Engineer: The starting design is a 90-residue minibinder against large ribosomal subunit protein bL25 from Synergistota. How does it sit?

Target: MALSAKISMKKREGTGKEVSRKIRKEGYIPGVFYGPELEEAIPVMVDAKALRPFANSAHWETIRIECQFEDGMEAECLMKEIQRDPLTGEILHVDFLKLVKGHKVIVNVPIDVVGKDVCVGVKQGGVLEVLMHEIEMEVLPREIPEAVVVDVSKLGIDDVIHIKDLKLPESAVVDQDPNAAVVMVSSARVAVEEEGEEGEEQEVEVIGKGKKKEEE

Starting design: SNMNPEQEKVMRARIEEFLKEVSKAVEPSPSPILHQLVGGPKIRINAKIKGDDIEIAQGSALNLVSQLQGRNVSPEVRQVADKAERLLKQ

In silico complex, binder last:
């Protein structure tokens, strides 16, 4: 469930890299605020301690943020992009996308797979393969789901859930092949194949060449 | 690891050229999603160039490159993204 977060947002002035580093040293995260009905992005900063729990959430991309500016402006937004230090994980910068009623937005919605522990196919020795962990959709702000839930409890071996099988919001548009697989249950990776009375050995075929395989 | 002023000037020019080229390459597409995918980052990246470290803008530009490379796009868009990958990773 997405929790609505209230975040105080400060407009900032300044240029160059030293300003951002100073902002971070003072306990803030620099960012930009942009979206429909704005001609330019607004440079902003937010309290790091206030933002961190939401930015660190598994569903951060779908958390609605109520932005409260010092001049009294209020808006709702999403975190569209988070940039982090690859070594420390420190949040370096955040893009805030303003949500405007009636204006669809592109959002990556996480796919939550449920029922793994009771999956029929897995109990029969199959392997559950999650091929898609999030789905990009164009959707109205009021219909943005926290996640798309996919129940695999009834999937047997060789069953596939495709994009077209997902329960998506009414306004959602997905620009991907509806037959693309989201999750599937396959036979065990190292299955012992019995030779049936009618089974035949497969011939080994030469692959087409990778041109420059390693050579020593 | 931090760019000197000459390196920043070159990286800024590369990012700006990428944004110009990708906007032009996407223009004929009938896909509203593709237009939104490029338009939002163009606005954000320009703001980052002005108000943040150039490395922040570079990171956002490379993220856009990755998103375009993960989609089935026209050869023109693919070519622009592939070129940008090489130039922005230096």
């Amino acid at each position: 469930m997405a929790l609505s977060a209230k975040i105080s947002m400060k407009k900032r002035e300044g240029t160059g890299k030293e300003v951002s580093r100073k902002i971070r040293k003072e306990g803030y995260i620099p960012g930009v605020f942009y979206g429909p009905e704005l001609e330019e992005a607004i440079p902003v900063m937010v309290d790091a301690k206030a933002l961190r729990p939401f930015a660190n959430s598994a569903h951060w991309e779908t958390i609605r943020i109520e932005c409260q500016f010092e001049d009294g402006m209020e808006a709702e937004c999403l975190m569209k992009e988070i940039q982090r230090d690859p070594l420390t994980g420190e949040i370096l910068h955040v893009d805030f996308l303003k949500l405007v009623k009636g204006h669809k937005v592109i959002v990556n919605v996480p796919i939550d797979v449920v029922g793994k522990d009771v999956c029929v196919g897995v109990k029969q020795g199959g392997v559950l393969e999650v091929l898609m962990h999030e789905i990009e959709m164009e959707v109205l702000p009021r219909e943005i789901p926290e996640a798309v839930v996919v129940d695999v409890s009834k999937l047997g071996i060789d069953d596939v859930i495709h994009i077209k099988d997902l329960k998506l919001p009414e306004s959602a548009v997905v620009d991907q092949d509806p037959n693309a697989a989201v999750v599937m249950v396959s036979s065990a990776r190292v299955a012992v194949e019995e030779e049936g009375e009618e089974g035949e050995e497969q011939e080994v075929e030469v692959i087409g060449k990778g041109k420059k395989k390693e050579e020593e | 690891s931090n760019m000197n002023p000459e390196q920043e000037k070159v990286m800024r020019a590369r990012i700006e050229e990428f944004l110009k080229e990708v906007s032009k390459a996407v223009e004929p597409s009938p896909s509203p999603i593709l237009h939104q995918l490029v338009g939002g980052p163009k606005i954000r990246i320009n703001a980052k160039i002005k108000g943040d470290d150039i490395e922040i803008a570079q990171g956002s530009a490379l993220n856009l490159v990755s998103q375009l490379q993960g989609r089935n796009v026209s050869p023109e868009v693919r070519q622009v993204a592939d070129k940008a990958e090489r130039l922005l990773k230096q």

Analyst: All structures and outcomes here come from prediction, with nothing measured. The binder's helices 2 and 3 lie against target strands, where its R44 and K48 form salt bridges with the target's E81 and D95. Its N-terminal end meets target K17 and R21, and its I33 and Q36 rest against target I106.

Engineer: What does R71E do? That binder loop arginine forms a salt bridge with target E136.

Analyst: The mutant ranks better and becomes the parent. E71 has no lasting partner, and the binder's I33 and I43 leave target I106 and A41. The contacts don't explain the gain.

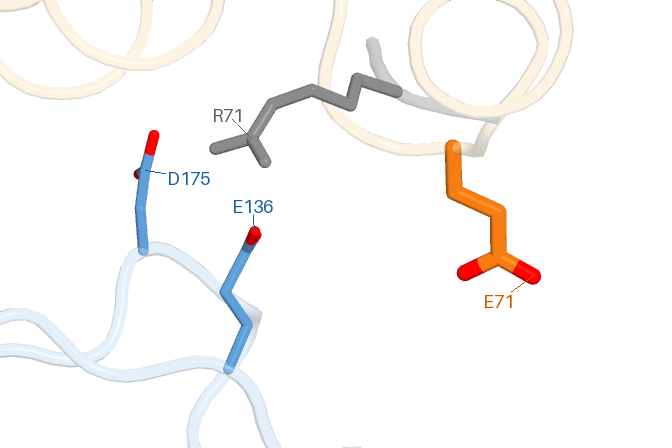
R71E near target E136 and D175, with the old side chain gray, the new one orange and target residues blue. These views use one predicted model apiece and draw its polar contacts as dashes; the text follows the consensus of the predictions, so the two can differ.

Engineer: And P41Y/S60T? P41, in helix 2, has no regular target contact, while S60, in helix 3, hydrogen-bonds to target E81 and Q83.

Analyst: Computed binding goes up, so both changes carry forward. T60 keeps those bonds and also nestles against E81, while Y41 finds no stable partner. Threonine's extra methyl may improve the fit, but neither change is isolated.

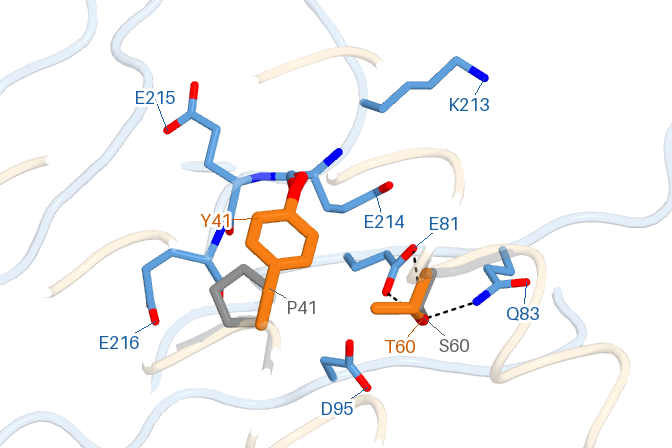
S60T and P41Y, with target E81, Q83 and D95.

Engineer: K48, in helix 2, pairs with target E81 and D95 and lies against H93. What about K48E?

Analyst: It is far less likely to bind, by the model, which cannot place it reliably. A carboxylate facing acidic residues probably turns attraction into repulsion. The parent stays.

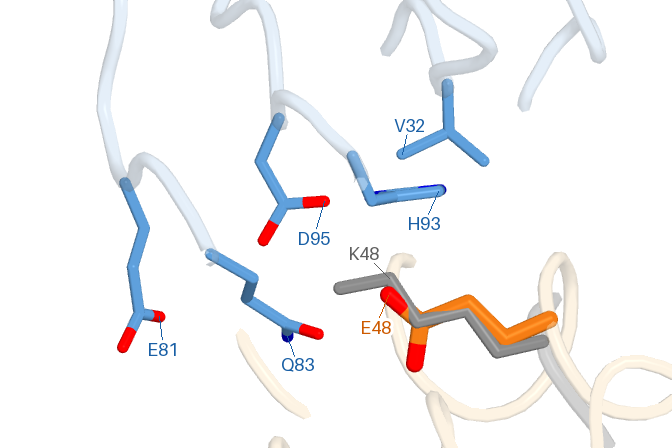
K48E, with target E81, H93 and D95.

Engineer: How does L37A/N63Q fare? L37, in helix 2, grazes target I106, and N63, in helix 3, hydrogen-bonds to target E81.

Analyst: It ranks about the same and isn't kept. A37 still grazes I106, and Q63 leans on E81 without the hydrogen bond. Neither original side chain seems essential.

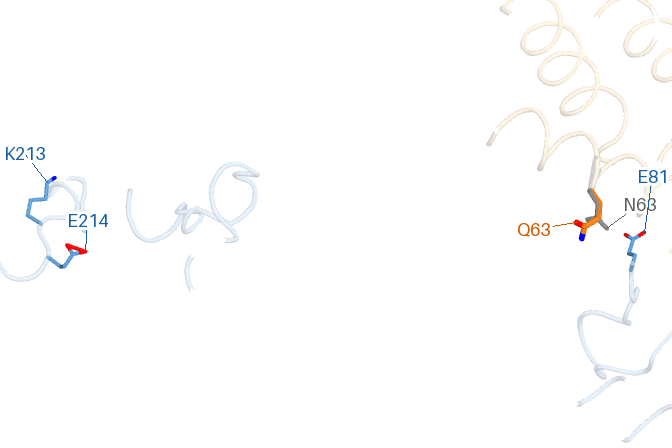
N63Q, with target E81, K213 and E214.

Engineer: Take N2Q/E8L. N2, in the opening loop, hydrogen-bonds to target R21, and E8, in helix 1, forms a salt bridge with target K17.

Analyst: The calculation disfavors it, so it is dropped. Q2 only brushes K17 and R21, and L8 has no consistent contact. Binder E55 picks up K17, but binder K48 loses target E81. Losing polar partners for that basic helix may be the cost.

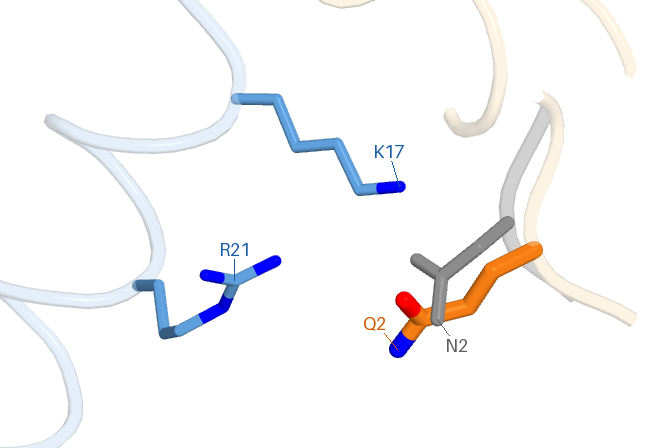
N2Q, with target K17 and R21.

Engineer: And D52P/N72S, both in loops? In this parent, D52 skims target G16 and K17, and N72 has no settled contact.

Analyst: Computed binding drops sharply, and the parent stands. P52 skims G16 and S20, and S72 stays free. Nearby, binder K50 loses its salt bridge to target E40, and binder G51 its backbone bond to G16. Proline may distort this turn, though its effect isn't isolated.

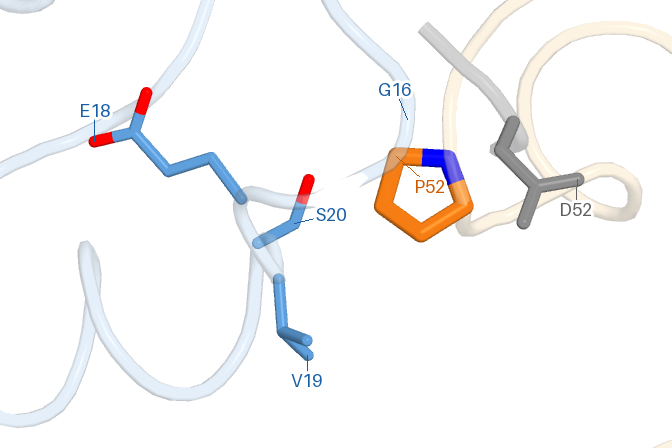
D52P, with the old binder laid onto the new pose, near target G16 and S20.

Engineer: S66, in helix 3, has no persistent target contact. What does S66E do?

Analyst: Computed binding is essentially unchanged, so it isn't adopted. E66 finds no partner either, which presumably leaves the added charge little to do.

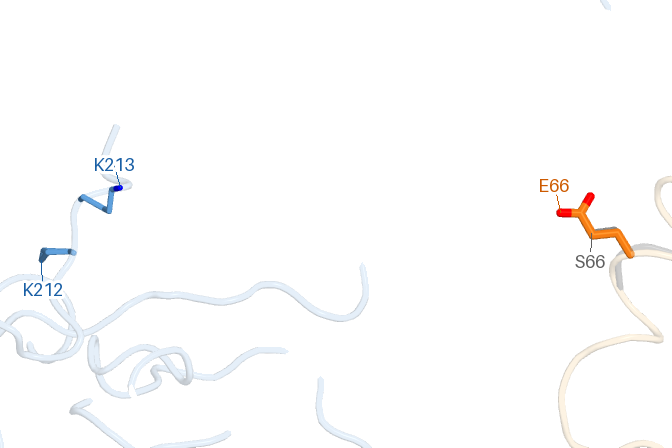
S66E, with target K212 and K213.

Engineer: What about L37I/R44N, in helix 2? L37 grazes target I106, while R44 lies against target Y34 and D95 and forms salt bridges with E81 and D95.

Analyst: It ranks far worse and is discarded. I37 sits against I106, and N44 touches Y34 and hydrogen-bonds to D95, but arginine's salt bridges are gone. The binder shifts, and its K48 and T60 lose their bonds to E81. A short, neutral amide probably cannot anchor this acidic patch.

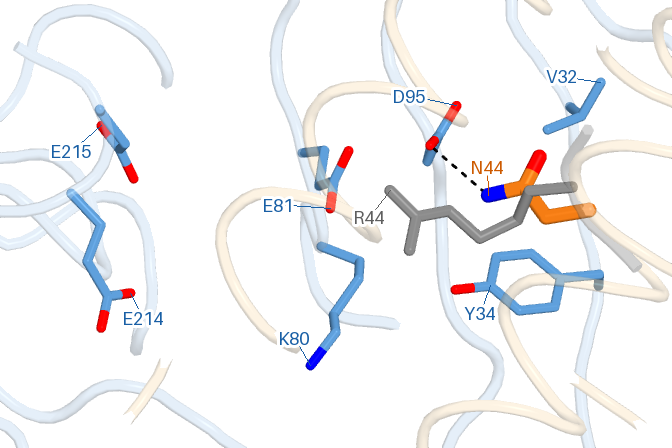
R44N, with target Y34, E81 and D95.

Engineer: How about D52Q/I56N? D52 skims target G16 and K17. I56, in helix 3, rests on target Q83 and H93, with a backbone hydrogen bond to Q83.

Analyst: This is predicted to weaken binding greatly, so the parent remains. Both new residues keep the same partners, although binder T60 loses its snug fit against target E81. The contacts explain little; losing either hydrophobic surface at 56 or the charge at 52 could matter.

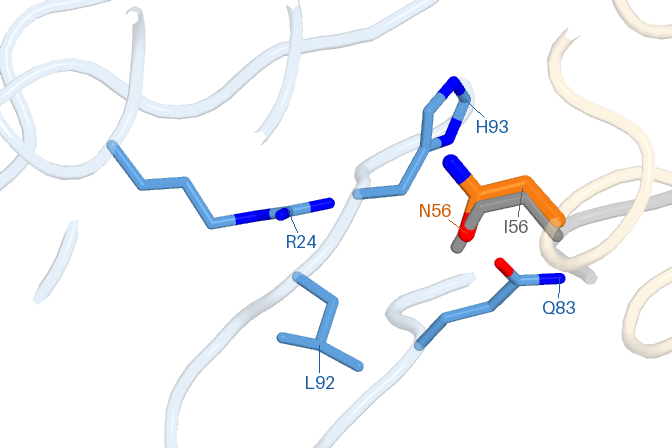
I56N, with target Q83, L92 and H93.

Engineer: And N2D/R44Q, replacing the asparagine bonded to target R21 and the arginine paired with target E81 and D95?

Analyst: Computed binding falls steeply, with no dependable placement, and the mutant is dropped. As with R44N, losing the positive charge is a likely cause, though N2D may contribute.

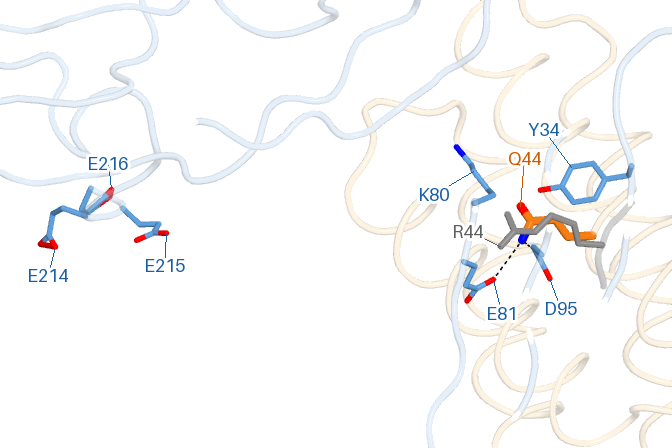
R44Q, with target Y34, E81 and D95.

Engineer: Consider Q36Y/K48Q. Q36, in helix 2, lies against target I106, and K48 pairs with target E81 and D95 beside H93.

Analyst: It ranks worse and isn't kept. Y36 covers target V105 as well as I106. Q48 keeps H93 and hydrogen-bonds to D95, but the salt bridges vanish, and binder T60 lets go of E81. Broader packing apparently doesn't repay the lost charge.

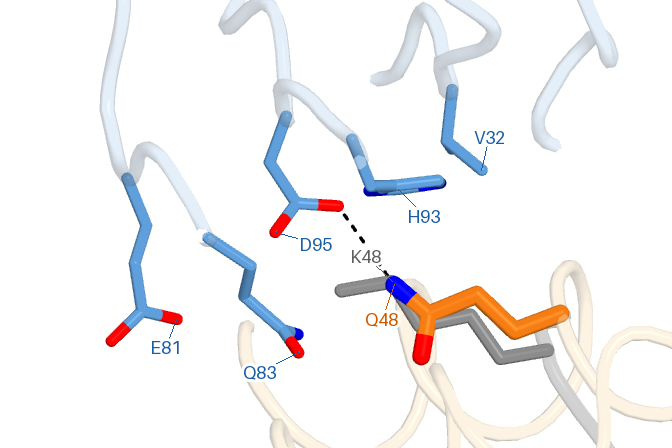
K48Q, with target E81, H93 and D95.

Engineer: What of K48N/I56Y, replacing that same lysine and the isoleucine against target Q83 and H93?

Analyst: The calculation strongly disfavors it, leaving the parent in place. Y56 reaches target S20 and P30 and hydrogen-bonds to R24 and the L92 backbone. But N48 only brushes V32 and H93, and binder T60 again loses E81. The missing charge probably hurts, though tyrosine's bulk might too.

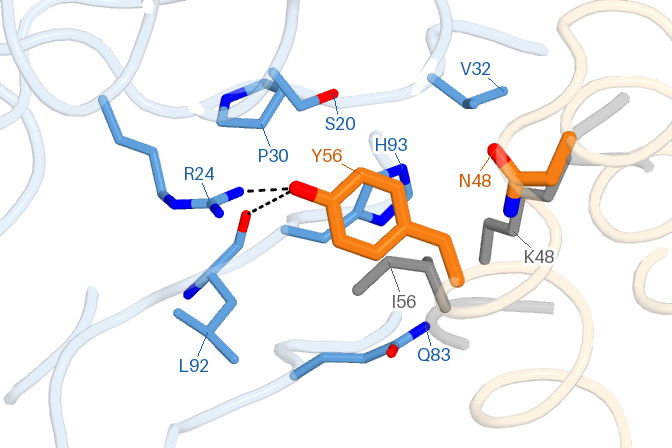
I56Y and K48N, with target S20, R24, P30, V32 and H93.

Engineer: And N2G/T60H? N2 bonds to target R21, while T60 bonds to target E81 and Q83 and fits against E81.

Analyst: By the model, it is much less likely to bind, and it is set aside. No trustworthy pose emerges. Histidine may be too large for threonine's place, while glycine offers R21 no side chain; either could contribute.

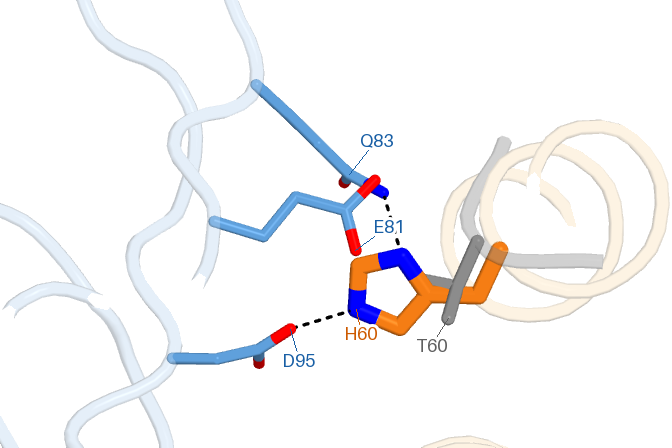
T60H, with target E81, Q83 and D95.

Engineer: I33, in helix 2, rests against target D175. What does I33T do?

Analyst: The ranking hardly moves, so I33 stays. T33 hydrogen-bonds to target E138 instead, seemingly an even trade of packing for a polar contact.

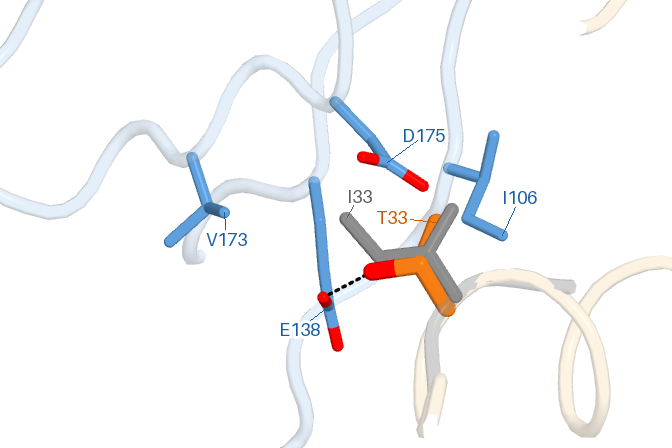
I33T, with target E138 and D175.

Engineer: How does N2S/Q36H fare, given N2's bond to target R21 and Q36's contact with target I106?

Analyst: It is predicted to strengthen binding and becomes the parent. S2 hydrogen-bonds to both K17 and R21. H36 lies against target V105, I106 and E138 and hydrogen-bonds to E138, its ring offering both flat surface and polar nitrogens. Binder S31, I33 and L37 also gain contacts with target D175, V173 and I106, respectively. Either change could be responsible.

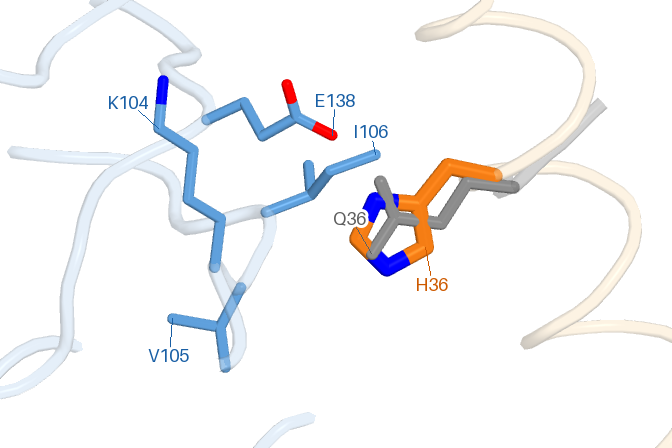
Q36H, with target V105, I106 and E138.

Engineer: What about T60A, replacing the threonine bonded to target E81 and Q83?

Analyst: Computed binding goes down, so T60 stays. Lacking a hydroxyl, A60 only grazes those residues. Binder Y41 and K48 pick up bonds to E81 and Q83, apparently without compensating, and binder H36 loses some packing. This single change suggests that threonine's polar contacts and fit matter.

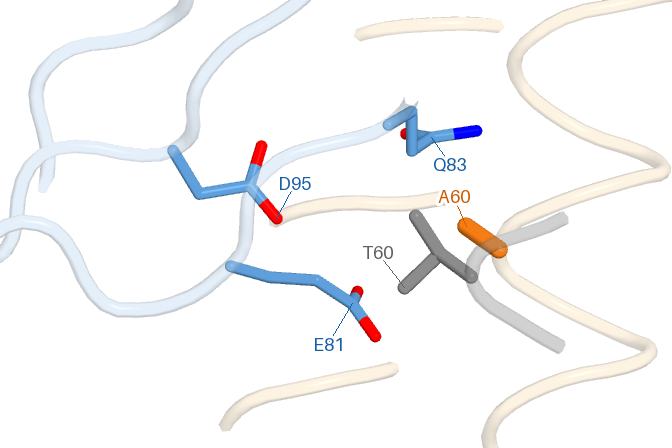
T60A, with target E81, Q83 and D95.

Engineer: Which design comes out best overall?

Analyst: The one carrying N2S/Q36H/P41Y/S60T/R71E. It ranks far better than the start, with a confidently predicted interface.

Final design: SSMNPEQEKVMRARIEEFLKEVSKAVEPSPSPILHHLVGGYKIRINAKIKGDDIEIAQGTALNLVSQLQGENVSPEVRQVADKAERLLKQ

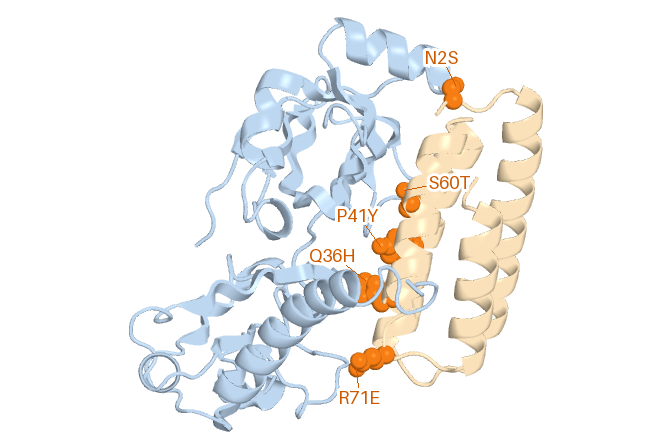
The final complex, with the target pale blue, the binder pale orange and side chains that differ from the start as orange spheres.

Engineer: So what does this target want from a binder?

Analyst: The predictions favor long, positive side chains at binder positions 44 and 48, facing target E81 and D95. Every mutant replacing either ranks worse, though only K48E stands alone. At 60 they favor a small hydroxyl-bearing residue, such as threonine, bonded to target E81 and Q83.

From paired changes, they more tentatively favor isoleucine at 56 against target H93, histidine at 36 between target I106 and E138, and serine at 2 and glutamate at 8 facing the target's basic helix. Positions 33, 37, 63 and 66 look tolerant, and 71 does not need its salt bridge.

The calculation argues against acidic or neutral replacements at 48, amides at 44, alanine at 60 and, less certainly, bulk at 60 or replacing D52. Extra contacts elsewhere rescue none of the mutants that give up the central salt bridges.